# An antibody against a Rhodobacterales DUF4177 protein

How does an antibody grip a surface that mixes greasy side chains with charges of both signs? This site on a DUF4177 domain-containing protein from Rhodobacterales offers a helix with hydrophobic residues around a glutamate, two basic residues on strands, and a lysine- and arginine-rich loop. The structures and effects on binding described here are computed estimates, not measurements.

Target: MSTWEYKVVPAPKKGTKVRGIKGPEERFAHTLETLMNEMGIIGWEFQRVEILPSLERSGLTGTTTEWRNILVFRRPRTEKN

Starting antibody variable domains: VH: EVQLVESGGGLIQPGGSLRLSCAASGFTFSDYFMSWVRQAPGKGLEWVSVIINPDRINYADSVKGRFTISRDNSKNTLYLQMSSLRAEDTAVYYCARLWMKKLEYWGQGTMVTVSS VL: DIQMTQSPFTLSASVGDRVTITCRASQSLGSYHNWYQQKPGKAPKLLIYAIDNLESGVPSRFSGSESGTDFTLTISSLQPEDFATYYCQQYDNSRITFGQGTKVEIK

Folding the sequences together gives this model.
Amino acid sequence: MSTWEYKVVPAPKKGTKVRGIKGPEERFAHTLETLMNEMGIIGWEFQRVEILPSLERSGLTGTTTEWRNILVFRRPRTEKN
Amino acid sequence: EVQLVESGGGLIQPGGSLRLSCAASGFTFSDYFMSWVRQAPGKGLEWVSVIINPDRINYADSVKGRFTISRDNSKNTLYLQMSSLRAEDTAVYYCARLWMKKLEYWGQGTMVTVSS
Amino acid sequence: DIQMTQSPFTLSASVGDRVTITCRASQSLGSYHNWYQQKPGKAPKLLIYAIDNLESGVPSRFSGSESGTDFTLTISSLQPEDFATYYCQQYDNSRITFGQGTKVEIK
Repeated sequence: MSTWEYKVVPAPKKGTKVRGIKGPEERFAHTLETLMNEMGIIGWEFQRVEILPSLERSGLTGTTTEWRNILVFRRPRTEKN
Repeated sequence: EVQLVESGGGLIQPGGSLRLSCAASGFTFSDYFMSWVRQAPGKGLEWVSVIINPDRINYADSVKGRFTISRDNSKNTLYLQMSSLRAEDTAVYYCARLWMKKLEYWGQGTMVTVSS
Repeated sequence: DIQMTQSPFTLSASVGDRVTITCRASQSLGSYHNWYQQKPGKAPKLLIYAIDNLESGVPSRFSGSESGTDFTLTISSLQPEDFATYYCQQYDNSRITFGQGTKVEIK
């Protein structure tokens, strides 16, 4: 209980089309809900959303800052370590 | 680097039993759903079974009651236990990783031939 | 379990042609619809998911759309490497159904 395992996934950037769900806001919410529910089925508990900077290469010599939206999940670490 | 390798196929007589295995590597096996899909020679794809977790398993009607899907997360292995085999079960059997409602990665397949 | 009807069964076209493959699925709210490509002797490969999203590495000449119960895969300009069989697929309540397949032959 005092030891946690974490998993971080990129947030979906847009909703995907599913029968019977209309509008971009509802599709996006459904995509997030699907991800969270599938993560939950395999034992991951949603913790938070974060927005973090990432330095990325731009061309051969440049760099850019990419702001990444991520979802943070955790679950109890098992006896394996 | 995701790899799925099926094994256990072969020639078997009608009414026989056979167990297929799918060894997974290159990803955290326990974090994904798994499925079996088969393809008879010269024919299309036919879904066989999906295992989401031990309590959420589903089968195609054509195999329900004869086939059992299972997984051992400690061995990174998916199984398909086939019983009461029929000639129409002759096919290449693929295992596939299922996530976010799509079959993302597929193995090379293992051939099962049911013939006298 | 035939719940998906895919047409045409076989299609011959020339390099550069616009190719359209149609799949009619059983009606179900909340279902997901995907497309797979399979070359001879190879395992299927995910091409398009959730109607119109290209899987990573899939060329932009591939696109997907829907109208009512019909789902369409389009190749805007057929290339020699697009010779393959294409399958539509539905995911609904942990059940998976494939269309019969469309074999695309290049003249």

Numbering runs sequentially along each chain. Antibody residues are marked heavy or light, and all others belong to the target. Each mutant is compared with the parent sequence, meaning the best design so far.

## The helix and the loop

The heavy chain starts over the helix around E38 and reaches K7 and R75 on the strands. The light chain lies along the loop from T16 to G20.

Q: Heavy F33 rests on E38, I41 and I42, light S31 shares a backbone hydrogen bond with R19, and light D52 forms a salt bridge with K17. Is the antibody predicted to bind worse after heavy F33→H/light S31→V/light D52→L?

A: Yes, far worse, and the parent stays. No reliable complex emerges. A more polar ring on the helix and the loss of an acid beside K17 are both plausible costs, but they cannot be separated.

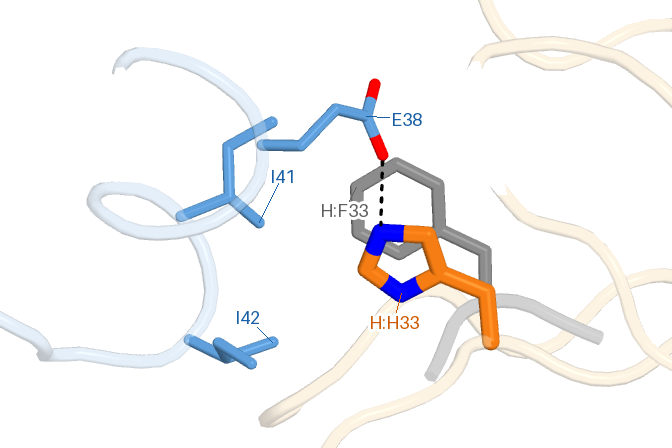
Heavy F33→H beside E38, I41 and I42, with the old side chain gray, the new one orange and target residues blue. Here and below, any dashes link polar atoms that lie close in one sampled model; the discussion ignores those that don't recur across predictions.

Q: Heavy D31 pairs with K7 and R75 and hydrogen-bonds to W44. Light Y32 lies against V18 and hydrogen-bonds to H30 and T34, while light Y49 grazes T16. Is the interaction likely to be reinforced by heavy D31→S/light Y32→F/light Y49→S?

A: No, it is likely undermined severely, and the parent stays. The mutant's placement is uncertain. Losing a charge and a hydrogen-bonding hydroxyl together may be too much, though no change is tested alone.

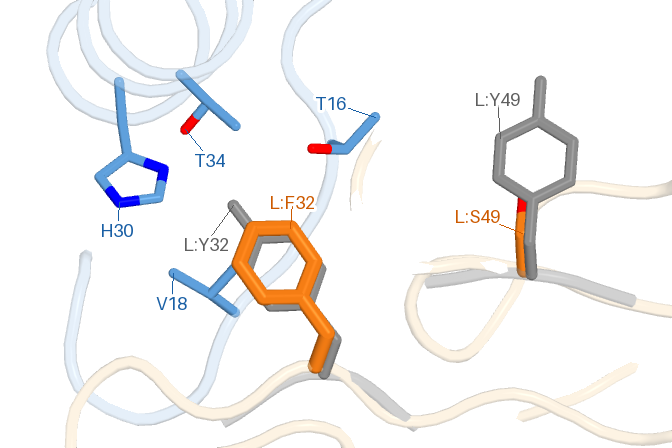
Light Y32→F/light Y49→S with T16, V18, H30 and T34.

## Around I41 and the bend of the loop

Q: Heavy R56 leans on I41. Does heavy R56→Y leave predicted binding increased, decreased or unchanged?

A: Decreased, so the parent stays. Tyrosine also reaches I41, but heavy F33 loses its contact there. The rigid ring may disturb its neighbor's packing.

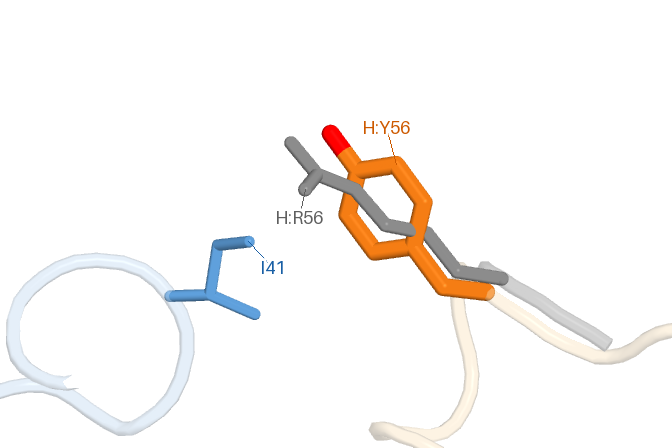
Heavy R56→Y next to I41.

Q: Heavy F33 sits against E38, I41 and I42. How would heavy F33→W change the modelled interaction?

A: It would weaken it greatly, and the parent stays. Tryptophan keeps E38 and I41 but misses I42, as do heavy D31 and heavy W99. The larger ring probably props this part of the interface open.

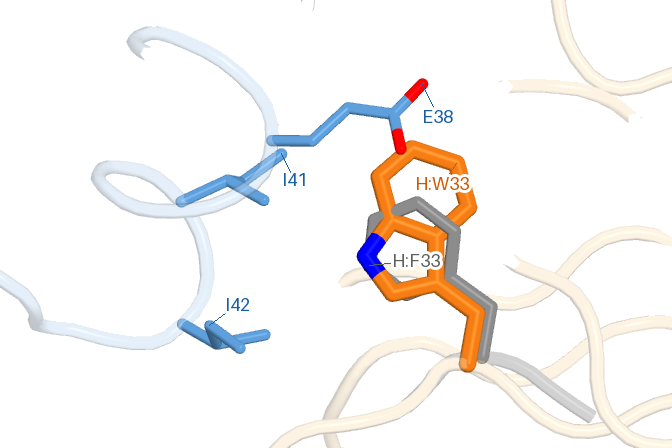
Heavy F33→W with E38, I41 and I42.

Q: Heavy R56 still lies against I41. Would you keep heavy R56→Q or drop it?

A: Keep it; predicted binding improves, and this becomes the parent sequence. Glutamine only brushes I41, so added contact is not the explanation. A smaller, neutral side chain may sit more easily at this edge than arginine or tyrosine.

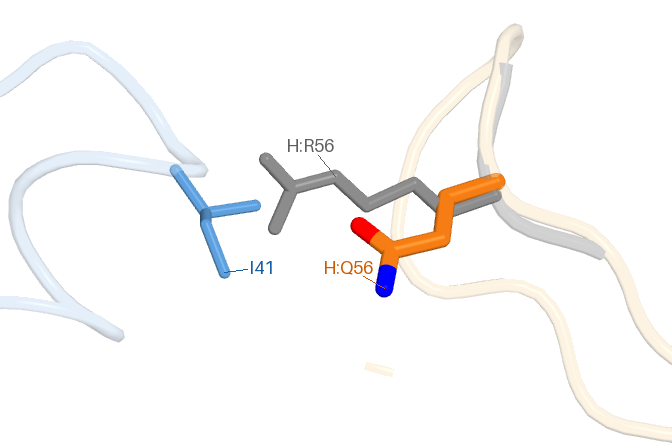
Heavy R56→Q beside I41.

Q: Light L29 makes glancing contact with R19 and G20. Is the antibody expected to bind worse after light L29→F?

A: No, about the same, and the parent stays. The ring settles on G20, but glycine offers little surface to bury, which may be why nothing is gained.

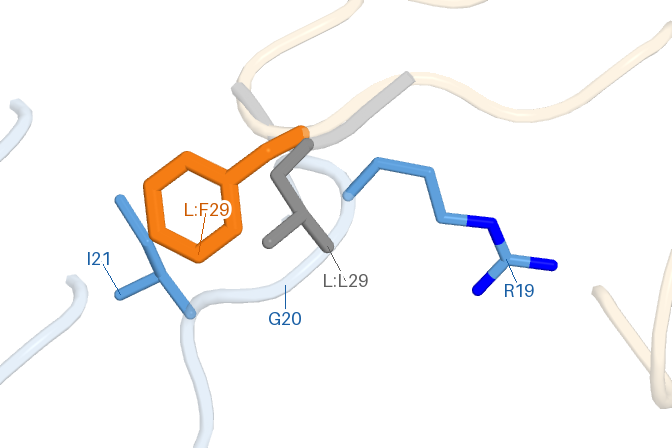
Light L29→F near R19, G20 and I21.

Q: Heavy I52 presses on I41. Is the interaction likely to be reinforced by heavy I52→F?

A: Yes, likely reinforced, and the change joins the parent sequence. Phenylalanine only skims I41 and I42, but heavy N53 gains a hydrogen bond to the I41 backbone. The benefit may be indirect, through repositioning of this heavy-chain loop.

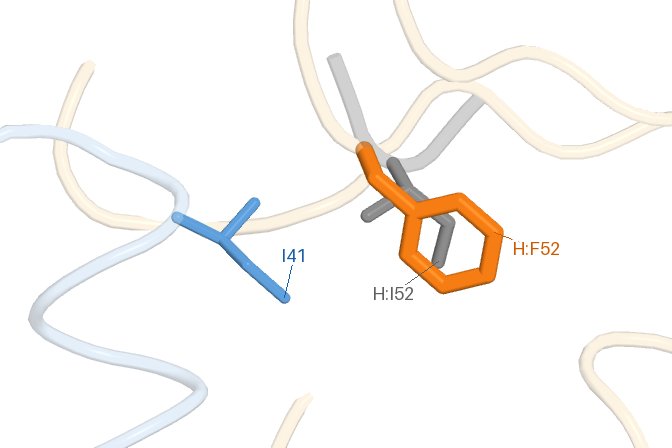
Heavy I52→F with I41.

Q: Heavy S30 grazes I42 and R75, heavy F33 covers E38, I41 and I42, and light D52 pairs with K17. How would you classify predicted binding after heavy S30→G/heavy F33→N/light D52→Y: increased, decreased or unchanged?

A: Sharply decreased, with no dependable binding arrangement, so the parent stays. As in the first mutant, both the phenyl ring and the acid facing K17 are gone. Either loss could be responsible, and the glycine may contribute.

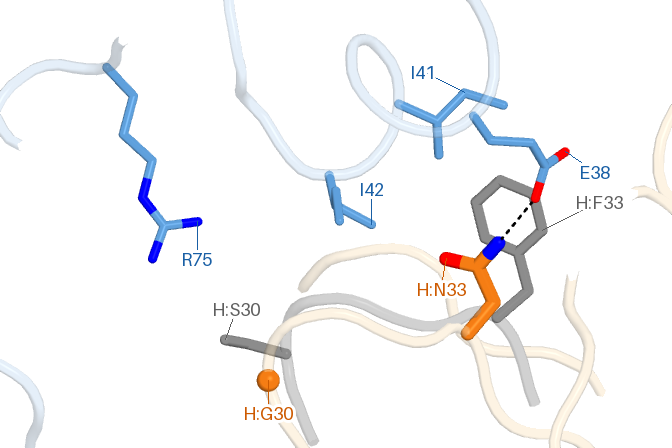
Heavy S30→G/heavy F33→N with E38, I41, I42 and R75.

Q: Heavy N53 touches I41 and hydrogen-bonds to its backbone. How would heavy N53→Y change the predicted interaction?

A: It would weaken it greatly, and the parent stays. Tyrosine lies on I42 instead, and the hydrogen bond disappears. A short amide apparently satisfies the backbone near the helix end in a way a bulky ring cannot.

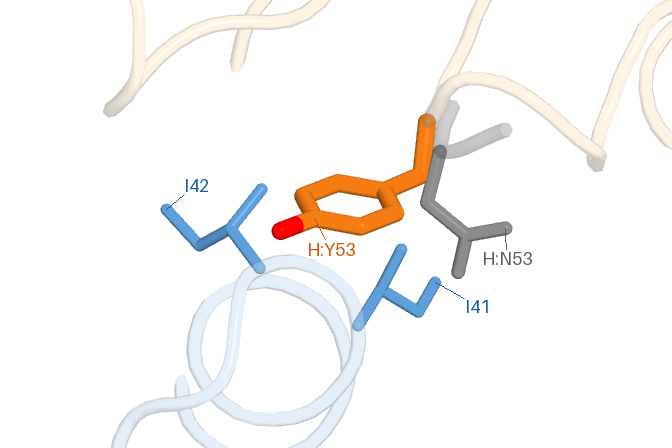
Heavy N53→Y beside I41 and I42.

## The flanks at R75 and R19

Q: Heavy S30 just reaches I42 and R75. Would you keep heavy S30→N or drop it?

A: Either way; predicted binding hardly shifts, so the parent stays. Asparagine makes the same faint contacts, suggesting that either small polar residue suits this rim.

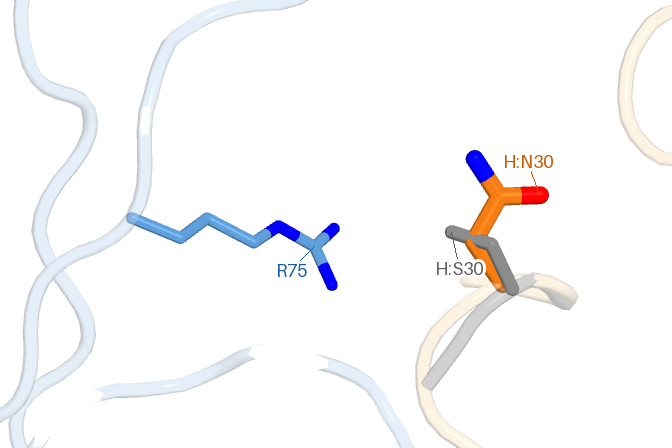
Heavy S30→N near R75.

Q: Light S28 brushes R19. Is the antibody predicted to bind worse after light S28→G?

A: No, about the same, and the parent stays. Glycine still brushes R19, and the light Q27 backbone gains a hydrogen bond to it. Light F71 leaves R19 and heavy D31 leaves I42, so gains and losses may cancel.

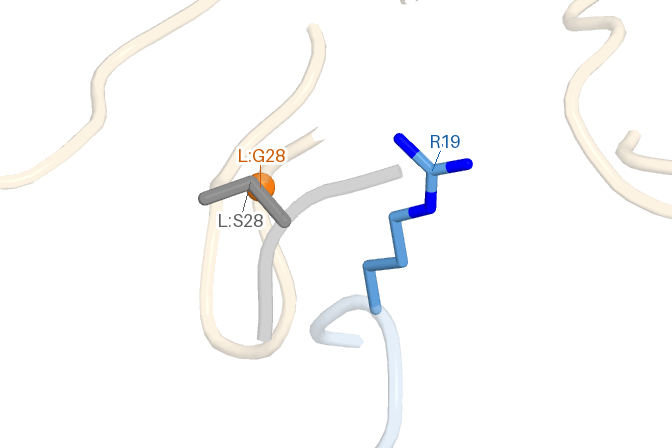
Light S28→G beside R19.

Q: Heavy Y32 has only slight contact with I42. Is the interaction likely to be reinforced by heavy Y32→F?

A: No, it is likely left as is, and so is the parent. Phenylalanine keeps that slight contact, although heavy D31 slips off I42. The hydroxyl seems to contribute little.

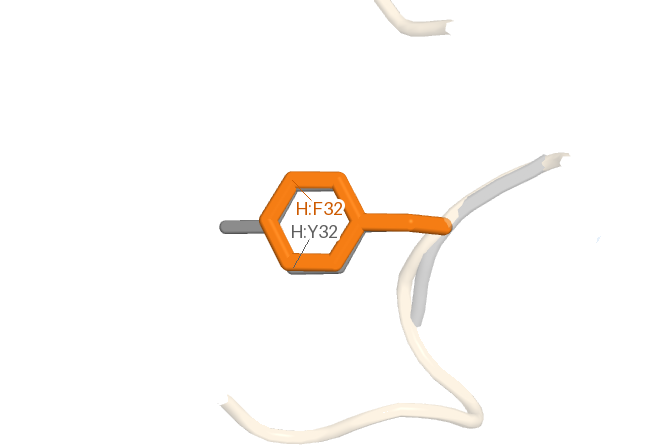
Heavy Y32→F, with no target residue close enough to be drawn.

Q: Heavy D31 bridges K7 and R75, touches I42 and hydrogen-bonds to W44. Heavy Y32 grazes I42, and light L29 grazes R19 and G20. Is modelled binding increased, decreased or unchanged by heavy D31→N/heavy Y32→S/light L29→M?

A: Decreased, so the parent stays. Asparagine keeps the W44 hydrogen bond but loses both salt bridges. Serine still grazes I42, and methionine rests on G20. The missing charge is the likeliest cause, consistent with the mutant containing heavy D31→S, but neither isolates it.

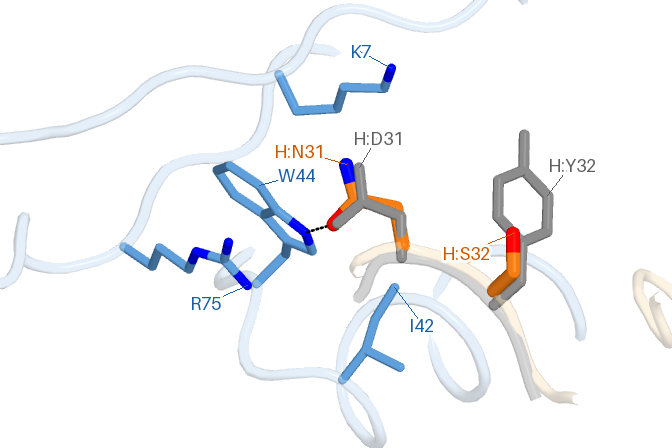
Heavy D31→N/heavy Y32→S with K7, I42, W44 and R75.

Q: Light S31 hydrogen-bonds to R19, backbone to backbone. How would light S31→T change the interaction?

A: It likely wouldn't change it, and the parent stays. The bond survives, presumably because it uses main-chain atoms and one extra methyl group does not displace them.

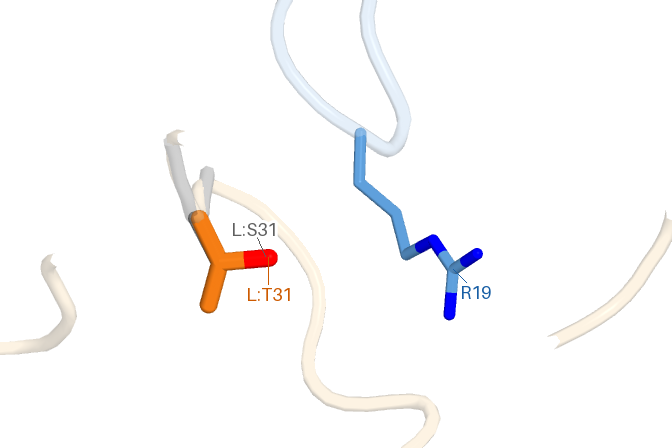
Light S31→T next to R19.

Q: Heavy Q56 skims I41, light S28 skims R19, and light S31 bonds to the R19 backbone. Would you keep heavy Q56→T/light S28→K/light S31→L or drop it?

A: Drop it; predicted binding suffers. Threonine has no stable contact, lysine brings a positive charge against R19, and leucine lies on V18. Light I51 and light E66 now touch R19, and light N53 bonds to the K17 backbone. However, both light G30 and light position 31 lose their backbone bonds to R19, light Y32 loses its bond to T34, and light A50 leaves T16. Repulsion or leucine's bulk may shift the loop, though the heavy change could also matter.

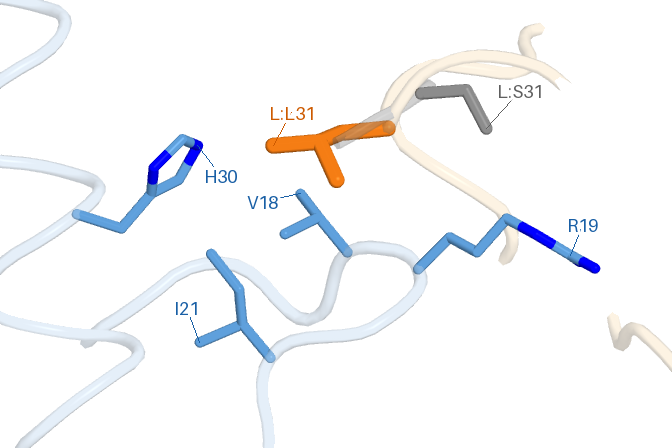
Light S31→L with V18, R19, I21 and H30.

Q: Light L29 grazes R19 and G20, light G30 shares a backbone hydrogen bond with R19, and light I51 rests on K17. Is the antibody predicted to bind worse after light L29→D/light G30→P/light I51→V?

A: No, it is predicted to bind better, and all three changes are carried forward. Aspartate lies against R19 and G20 and forms a salt bridge with R19. Proline, which has no backbone NH, only brushes V18 and R19, while valine keeps the K17 contact. Light Y32 loses its bond to T34, and light F71 leaves R19. The new charge pair, perhaps helped by a stiffer loop, may outweigh the lost bonds, but no single change can be credited.

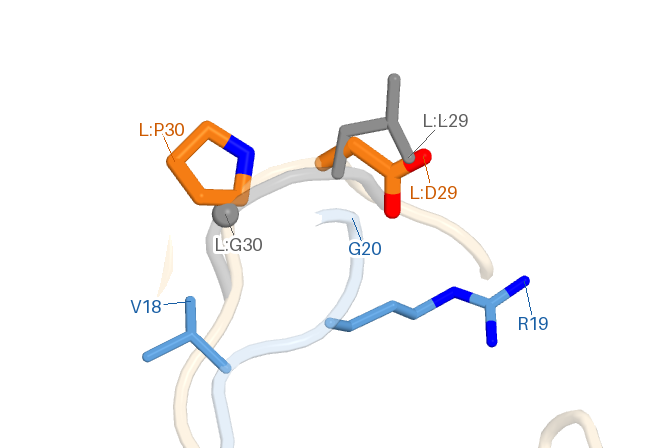
Light L29→D/light G30→P with V18, R19 and G20.

## The whole interface

The best design carries heavy I52→F/heavy R56→Q/light L29→D/light G30→P/light I51→V. It is predicted to bind far better than the starting antibody, and its interface is modelled with confidence.

Final sequence: VH: EVQLVESGGGLIQPGGSLRLSCAASGFTFSDYFMSWVRQAPGKGLEWVSVIFNPDQINYADSVKGRFTISRDNSKNTLYLQMSSLRAEDTAVYYCARLWMKKLEYWGQGTMVTVSS VL: DIQMTQSPFTLSASVGDRVTITCRASQSDPSYHNWYQQKPGKAPKLLIYAVDNLESGVPSRFSGSESGTDFTLTISSLQPEDFATYYCQQYDNSRITFGQGTKVEIK

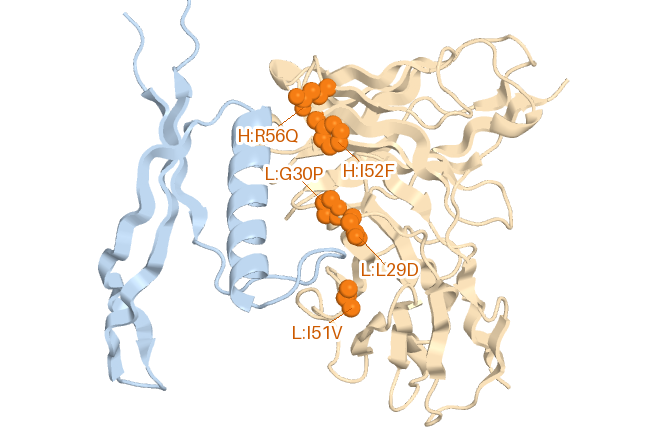
The final complex, with the target pale blue, the antibody pale orange and side chains that differ from the start as orange spheres.

## What this target wants from a binder

On the helix, the predictions favor close fit over bulk: phenylalanine at heavy 33, an amide at heavy 53 for the I41 backbone, phenylalanine at heavy 52 and glutamine at heavy 56. Heavy W99, M100 and K101 complete the grip, with hydrophobic contacts to L35, M39 and I42 and a salt bridge to E38, though none is varied here.

Facing the basic residues, the favored designs carry acids: heavy D31 for K7 and R75, light D52 for K17 and light D29 for R19. That evidence comes entirely from combined changes. They also keep light Y32 against V18 and H30, and a small polar residue at light 31, whose backbone pairs with R19. Heavy 30, heavy 32 and light 28 tolerate the modest single changes tried.

The predictions argue against tryptophan at heavy 33 and tyrosine at heavy 53 or 56. Less certainly, they argue against removing those acids, or placing a positive charge or a bulky light 31 side chain beside R19.